The target is an HPt domain-containing protein from an unclassified Pseudomonas.

Target sequence: MSTSKPLANDALEAHASGFDVDNLRYLTLGDPQLVERLLRELALSNSEDLKALRALGPAPARDALRSLAHRIKGGAKMLKARGVVQRCEALEQACIGDAGIEQLQALANDLELSLQTLDGQLVQRVSATARSS

Starting minibinder sequence: MSERSEEIVERKKNFLEEDIEEAIEKYERESPSGSESQRKALMDNVIEEVEFAEKWLGKLISLLKQ

This is the structural model for those sequences.
Amino acid sequence: MSTSKPLANDALEAHASGFDVDNLRYLTLGDPQLVERLLRELALSNSEDLKALRALGPAPARDALRSLAHRIKGGAKMLKARGVVQRCEALEQACIGDAGIEQLQALANDLELSLQTLDGQLVQRVSATARSS
Amino acid sequence: MSERSEEIVERKKNFLEEDIEEAIEKYERESPSGSESQRKALMDNVIEEVEFAEKWLGKLISLLKQ
Repeated sequence: MSTSKPLANDALEAHASGFDVDNLRYLTLGDPQLVERLLRELALSNSEDLKALRALGPAPARDALRSLAHRIKGGAKMLKARGVVQRCEALEQACIGDAGIEQLQALANDLELSLQTLDGQLVQRVSATARSS
Repeated sequence: MSERSEEIVERKKNFLEEDIEEAIEKYERESPSGSESQRKALMDNVIEEVEFAEKWLGKLISLLKQ
């Protein structure tokens, strides 16, 4: 029986560390099947990026970290995941500048936690849509 | 073909162009005073932003063809 209405995560977490699908609705003229499919693609991309971030290990090459943060930021901007975007920008700036390894590690750890949270939210959202169809 | 499909592509193109323009503006603003490695990193960001746009425009087109 379908009584599911908007997930609390979308409304309550938006200004803390969540995401929203308004850009996806805009980009698809509100077509719910296209929104669902685009969201699935972004969720897969985000999951792959989380794995790639973890795979860099504790002492990643500076340029590899910069490039990955930049890629993560692109997907997060599409999802309006502001907490992830901010962390990507901070890490990216630190990689371009002269930040030491301790600062890079701290920023990368902070990004990983935020990205892991987003991954869980995306998985839950994609699963909820699949059940209602 | 359809007006709806054309609007969807136009919206995605405009959205992605903003990110590319932002990367170019940052490159132009910061590279004159940057080191060689900083200029390279900023240009690599521009390139990677274009690559991101190509990927996601391609995915959107693929979805529209189904």

All structures and binding outcomes here are computed predictions, with no experimental measurements behind them.

The first design, A41Y+N45Q, was predicted to be strongly unfavorable for binding compared with the starting sequence, the initial baseline. On the binder's second helix, Ala41 had rested against target Ile96, while Asn45 had hydrogen bonded to target Arg66, Glu92 and, through its own backbone, His70. The mutant could not be placed reliably on the target. Both replacements are larger, so crowding is plausible, but their effects could not be separated.

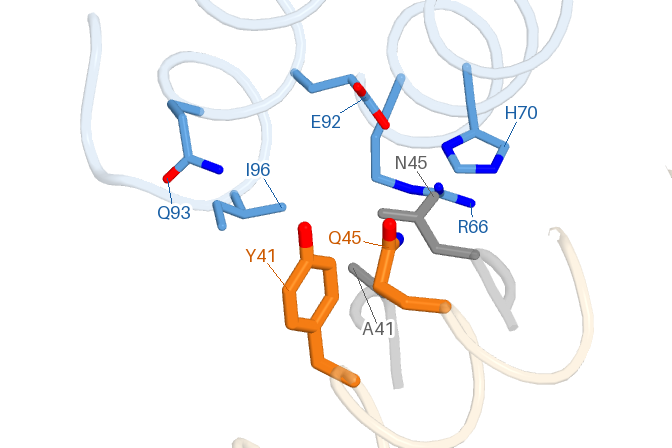
A41Y+N45Q near target Arg66, His70, Glu92 and Ile96, with old side chains in gray, new ones in orange and target residues in blue. Each close-up shows one of several predicted models, with close polar atoms joined by dashes; some don't hold up in repeat predictions, and the text doesn't count them.

K59D, farther along the second helix, had a neutral influence on predicted binding, and the baseline stayed. Binder Lys59 had formed a salt bridge with target Glu41, whereas Asp59 put a negative charge beside it. That this cost so little suggests the salt bridge was dispensable, as ion pairs often are when water can reach them.

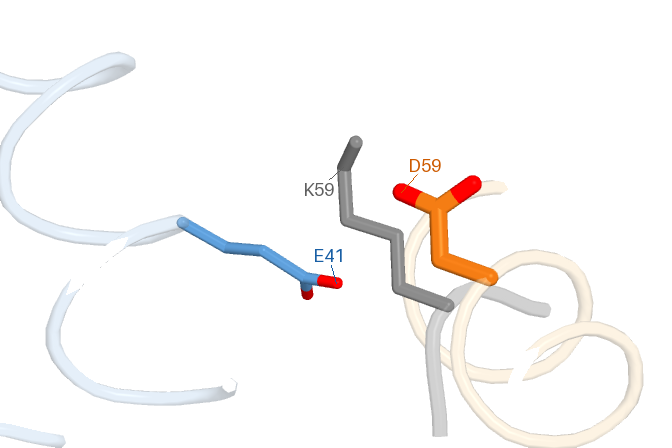
K59D beside target Glu41.

Once N45Q+Q66E was introduced, the binder was predicted to bind more weakly. Binder Gln45 kept a hydrogen bond to target Glu92 and still lay against His70, but lost the bonds to Arg66 and His70. At the binder's C terminus, Glu66 turned a hydrogen bond with target Arg37 into a salt bridge. I suspect glutamine's extra methylene misplaced the amide at position 45, though neither mutation was tested alone.

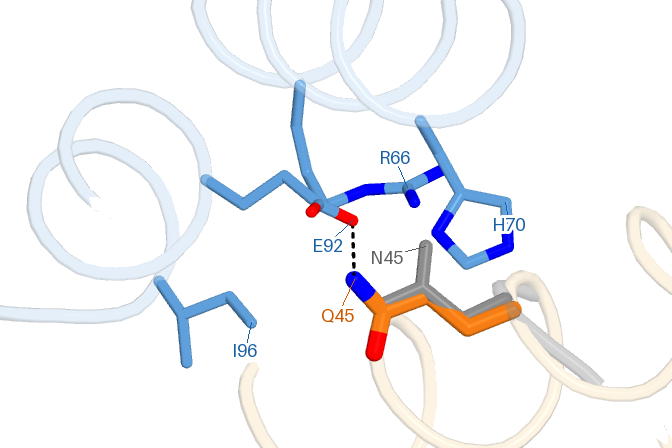
N45Q among target Arg66, His70, Glu92 and Ile96.

A41Q alone was computed to be unfavorable for binding. Binder Ala41 had touched only target Ile96, and Gln41 reached Arg66 as well, so the contacts don't explain the decline. One possibility is that a long polar side chain fits poorly where a methyl group was enough.

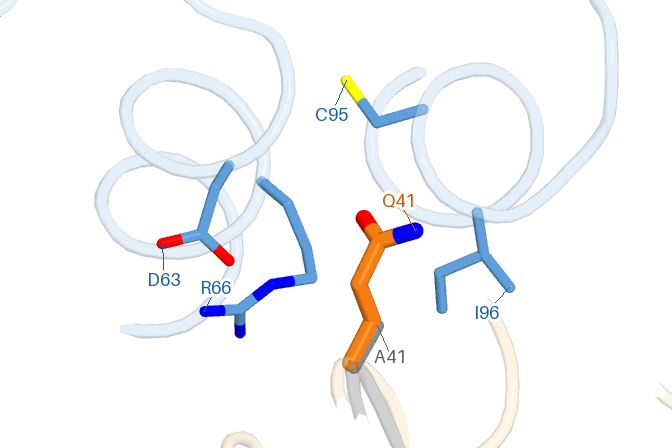
A41Q with target Asp63, Arg66, Cys95 and Ile96.

E48H, in the middle of the second helix, strongly disfavored binding in the prediction. Binder Glu48 had made a salt bridge with target Arg66 and a hydrogen bond with Ser67. No trustworthy complex emerged with histidine. A mostly uncharged ring is probably a poor substitute for a carboxylate next to that arginine.

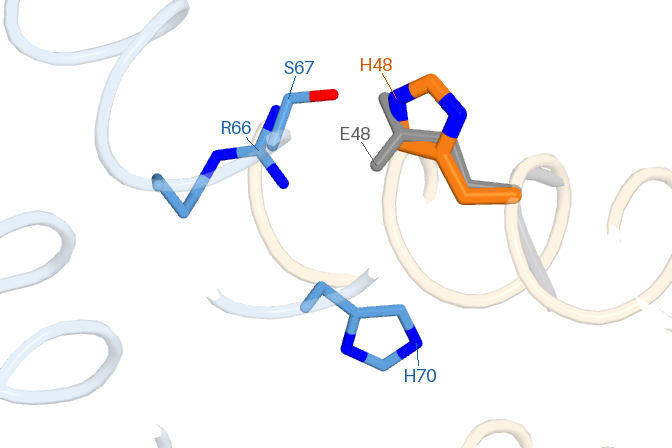
E48H next to target Arg66, Ser67 and His70.

With R4K+N45S in place, modelled binding became weaker. On the binder's first helix, Arg4 had leaned on target Leu29 and hydrogen bonded to its backbone; Lys4 paired with target Asp31 instead. Binder Ser45 preserved the hydrogen bonds to target Arg66, Glu92 and His70, but no longer packed against the histidine. Either lost contact could have contributed.

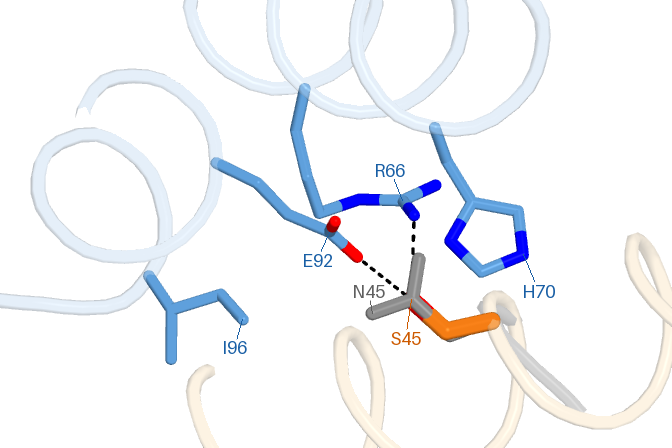
N45S facing target Arg66, His70, Glu92 and Ile96.

N45F was predicted to be highly unfavorable for binding. The binder's position became too uncertain to read new contacts from. Phenylalanine cannot reproduce asparagine's side-chain hydrogen bonds to target Arg66 and Glu92, and its bulky nonpolar ring presumably suited those charged neighbors badly.

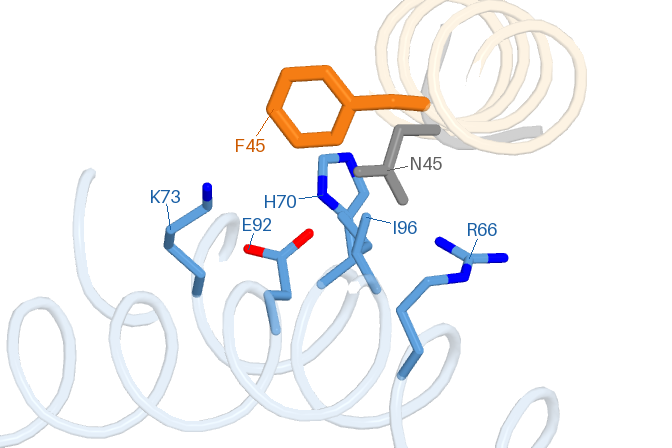
N45F with target Arg66, His70, Lys73 and Glu92.

E49K, a helical turn farther on, heavily disfavored computed binding. Binder Glu49 had hydrogen bonded to target His70, and the lysine version gave no dependable bound structure. Target Lys73 and Lys77 lie nearby, so a long, positively charged side chain may have been both crowded and repelled.

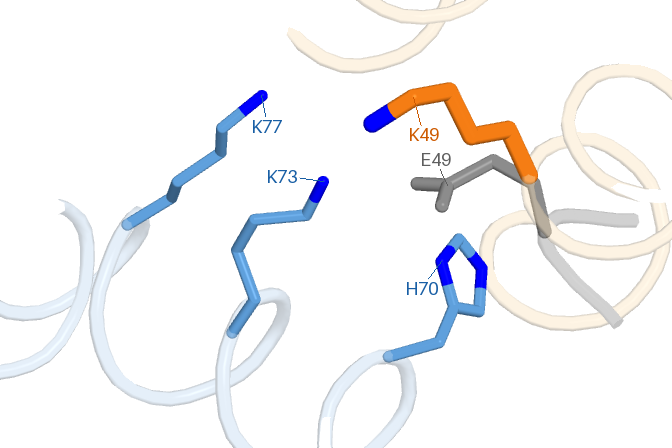
E49K near target His70, Lys73 and Lys77.

Once N14D+E49S was introduced, the binder was predicted to bind far more tightly, and this design became the baseline. Binder Asn14, on the first helix, had had no consistent partner, and Asp14 only grazed target Tyr26. Binder Ser49 hydrogen bonded to target His70, just as glutamate had. Such similar contacts don't account for so large a gain. Perhaps serine made the same bond with less bulk and no charge to strip of water, but neither mutation can be credited separately.

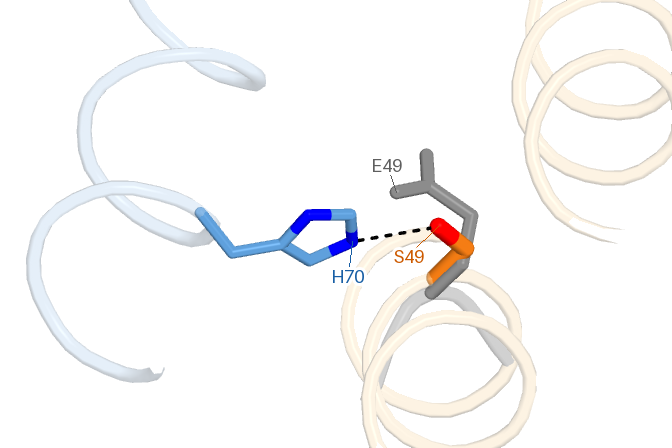
E49S beside target His70.

W56V was very unfavorable for predicted binding relative to this new baseline. From the binder's second helix, Trp56 had spread across target Leu38, Glu41, Leu42, Ser45 and Met78. Valine reached only Met78, and binder Glu48 also stopped packing against target Ser67. The broad indole ring apparently covered a largely hydrophobic patch that a small branched side chain could not fill.

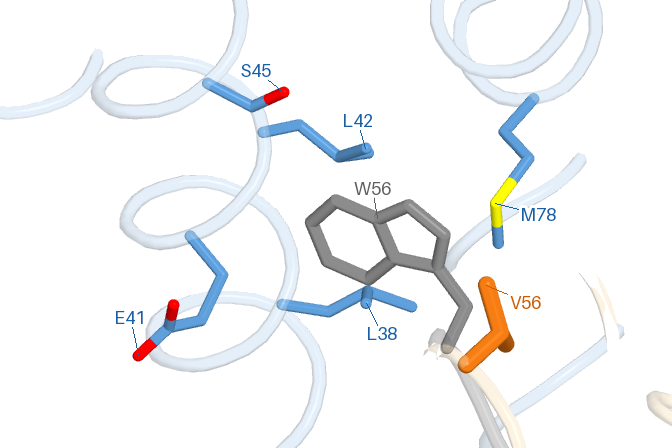
W56V against target Leu38, Glu41, Leu42, Ser45 and Met78.

F15R+W56N, with a mutation on each helix, disfavored modelled binding. Binder Phe15 had lain against target Lys77 and Met78, while Arg15 hydrogen bonded to target Asn23 instead. Binder Asn56 merely brushed Met78, and binder Phe52 lost its hold on target Gly75 and Met78. Polar replacements probably broke up the aromatic cluster around that methionine, although the contacts leave unclear why the drop was smaller than for W56V.

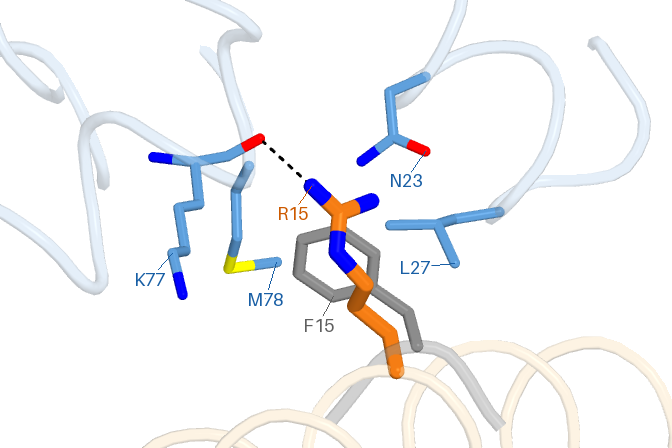
F15R with target Asn23, Leu27, Lys77 and Met78.

After V9I+N45S, the binder was expected to bind neither more tightly nor more weakly, and the pair was not kept. Binder position 9 made no lasting target contact as valine or isoleucine. Ser45 retained asparagine's hydrogen bonds to target Arg66, Glu92 and His70, and this time the packing against His70 too. That may be why it fared better than in R4K+N45S, but both the baseline and the accompanying mutation differed.

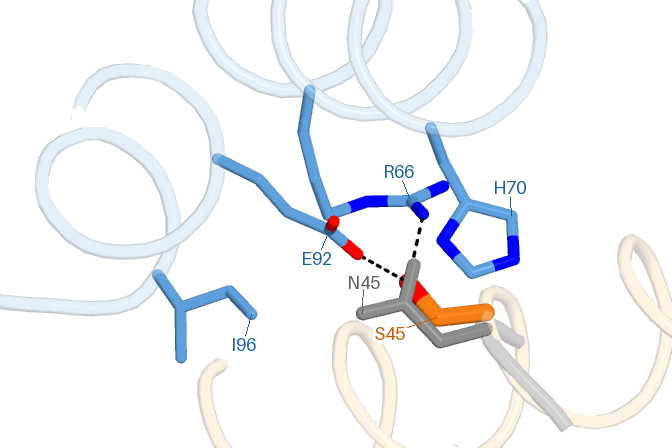
N45S amid target Arg66, His70, Glu92 and Ile96.

Q38V+Q66E was neutral for predicted binding, leaving the baseline unchanged. Early in the binder's second helix, Val38 sat against target Ile96 as glutamine had. Binder Glu66 replaced a hydrogen bond and packing against target Arg37 with a salt bridge. Both positions seemed tolerant, which adds to the suspicion that N45Q caused the earlier decline with N45Q+Q66E.

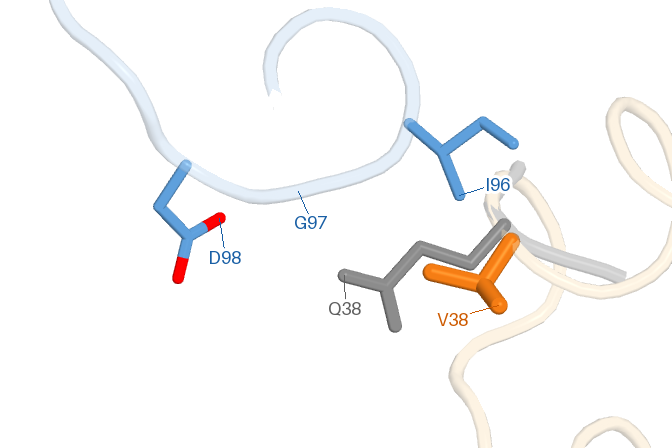
Q38V near target Ile96, Gly97 and Asp98.

N45Y, within the binding face, strongly disfavored computed binding. Binder Tyr45 still contacted target His70 and found a hydrogen bond to Lys73, but gave up asparagine's bonds to Arg66, Glu92 and His70. Together with N45F, this suggests that an aromatic ring is too large for this polar site, even when it carries a hydroxyl.

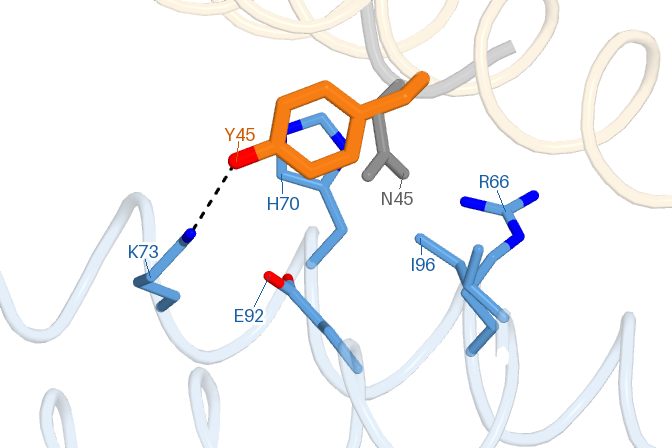
N45Y among target Arg66, His70, Lys73 and Glu92.

Once K12V was introduced, predicted binding became much tighter, and the mutation joined N14D+E49S in the baseline. Position 12, on the binder's first helix, touched target Leu27 both before and after. Elsewhere, binder Ile8 and Leu63 picked up target Leu34, and binder Leu60 met target Leu38 as Trp56 released it; binder Gln66 lost its hydrogen bond to target Arg37. A compact nonpolar side chain likely suited this leucine-rich surface better than a charged one, letting both helices settle against it.

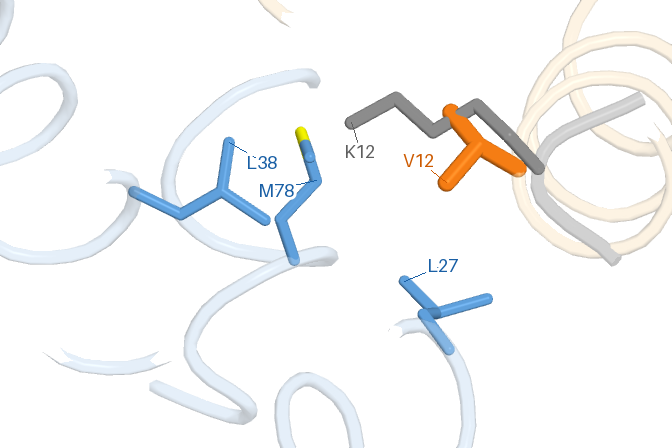
K12V with target Leu27, Leu38 and Met78.

R4K+N45T was computed to be neutral for binding and was not carried forward. Binder Lys4 lost arginine's hydrogen bond to the backbone of target Leu29, but stayed against that residue and added a salt bridge to Asp31. Binder Thr45 kept the bond to target Arg66 and the packing on His70, without the hydrogen bonds to Glu92 and His70. A small polar residue could apparently manage here with only part of asparagine's network.

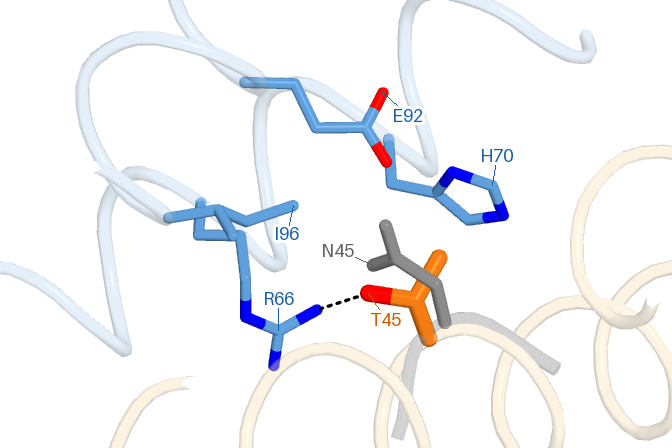
N45T facing target Arg66, His70, Glu92 and Ile96.

R4E+L63F, near opposite ends of the binder chain, had a neutral influence on predicted binding, so the baseline held. Binder Glu4 still touched target Leu29 without the backbone hydrogen bond. Binder Phe63 covered target Leu34, Arg37 and Leu38 as leucine had, and extended to Glu41. Its backbone bond to Arg37 disappeared while binder Gln66 regained a bond there, and binder Leu60 left target Leu38. These exchanges may have been minor or may have cancelled out.

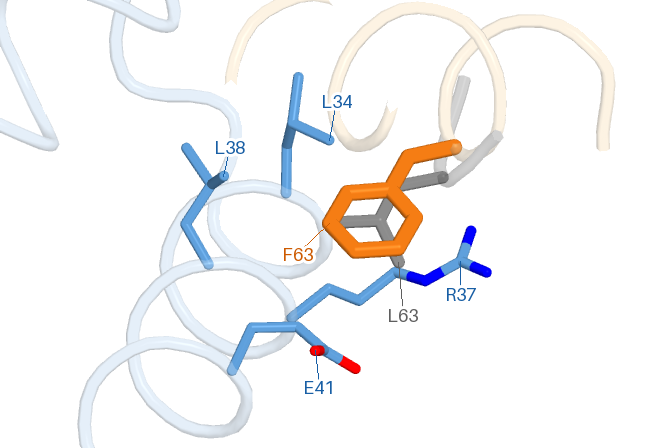
L63F against target Leu34, Arg37, Leu38 and Glu41.

The best design overall was K12V+N14D+E49S, predicted to bind far better than the start, with a confidently modelled interface.

Final sequence: MSERSEEIVERVKDFLEEDIEEAIEKYERESPSGSESQRKALMDNVIESVEFAEKWLGKLISLLKQ

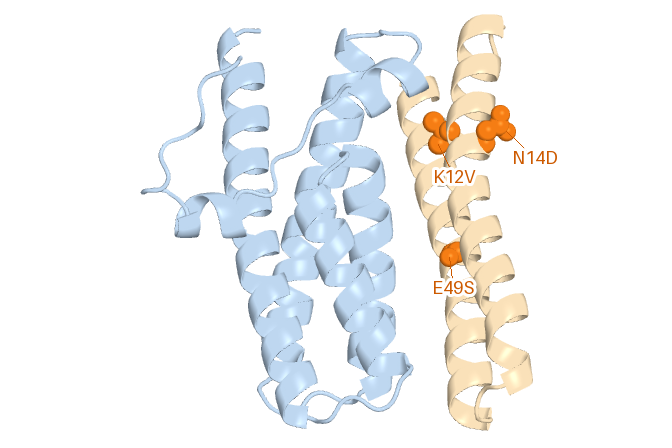
The whole final complex, with the target in pale blue, the binder in pale orange and the K12V+N14D+E49S side chains as orange spheres.

For this target, the predictions favor nonpolar coverage of its leucines and Met78. On the binder, that means a large aromatic at position 56, where tryptophan fared best, and a compact hydrophobic residue such as valine at 12. Binder Phe15 and Phe52 completed the cluster around Met78, with Ile8, Leu60 and Leu63 on the leucines, though none of their individual contributions was isolated.

Around target Arg66, His70 and Glu92, the predictions favor keeping binder Glu48 and giving it small neighbors: alanine at 41, asparagine at 45 (serine or threonine was tolerated in some combinations), and serine at 49, whose benefit was seen only together with Asp14. Binder positions 4, 38, 59, 63 and 66 looked more forgiving, and designs that added peripheral salt bridges brought no predicted gain. The substitutions to avoid, by these predictions, are aromatics and probably glutamine at 45, extra bulk at 41, histidine at 48, lysine at 49 and a small side chain at 56.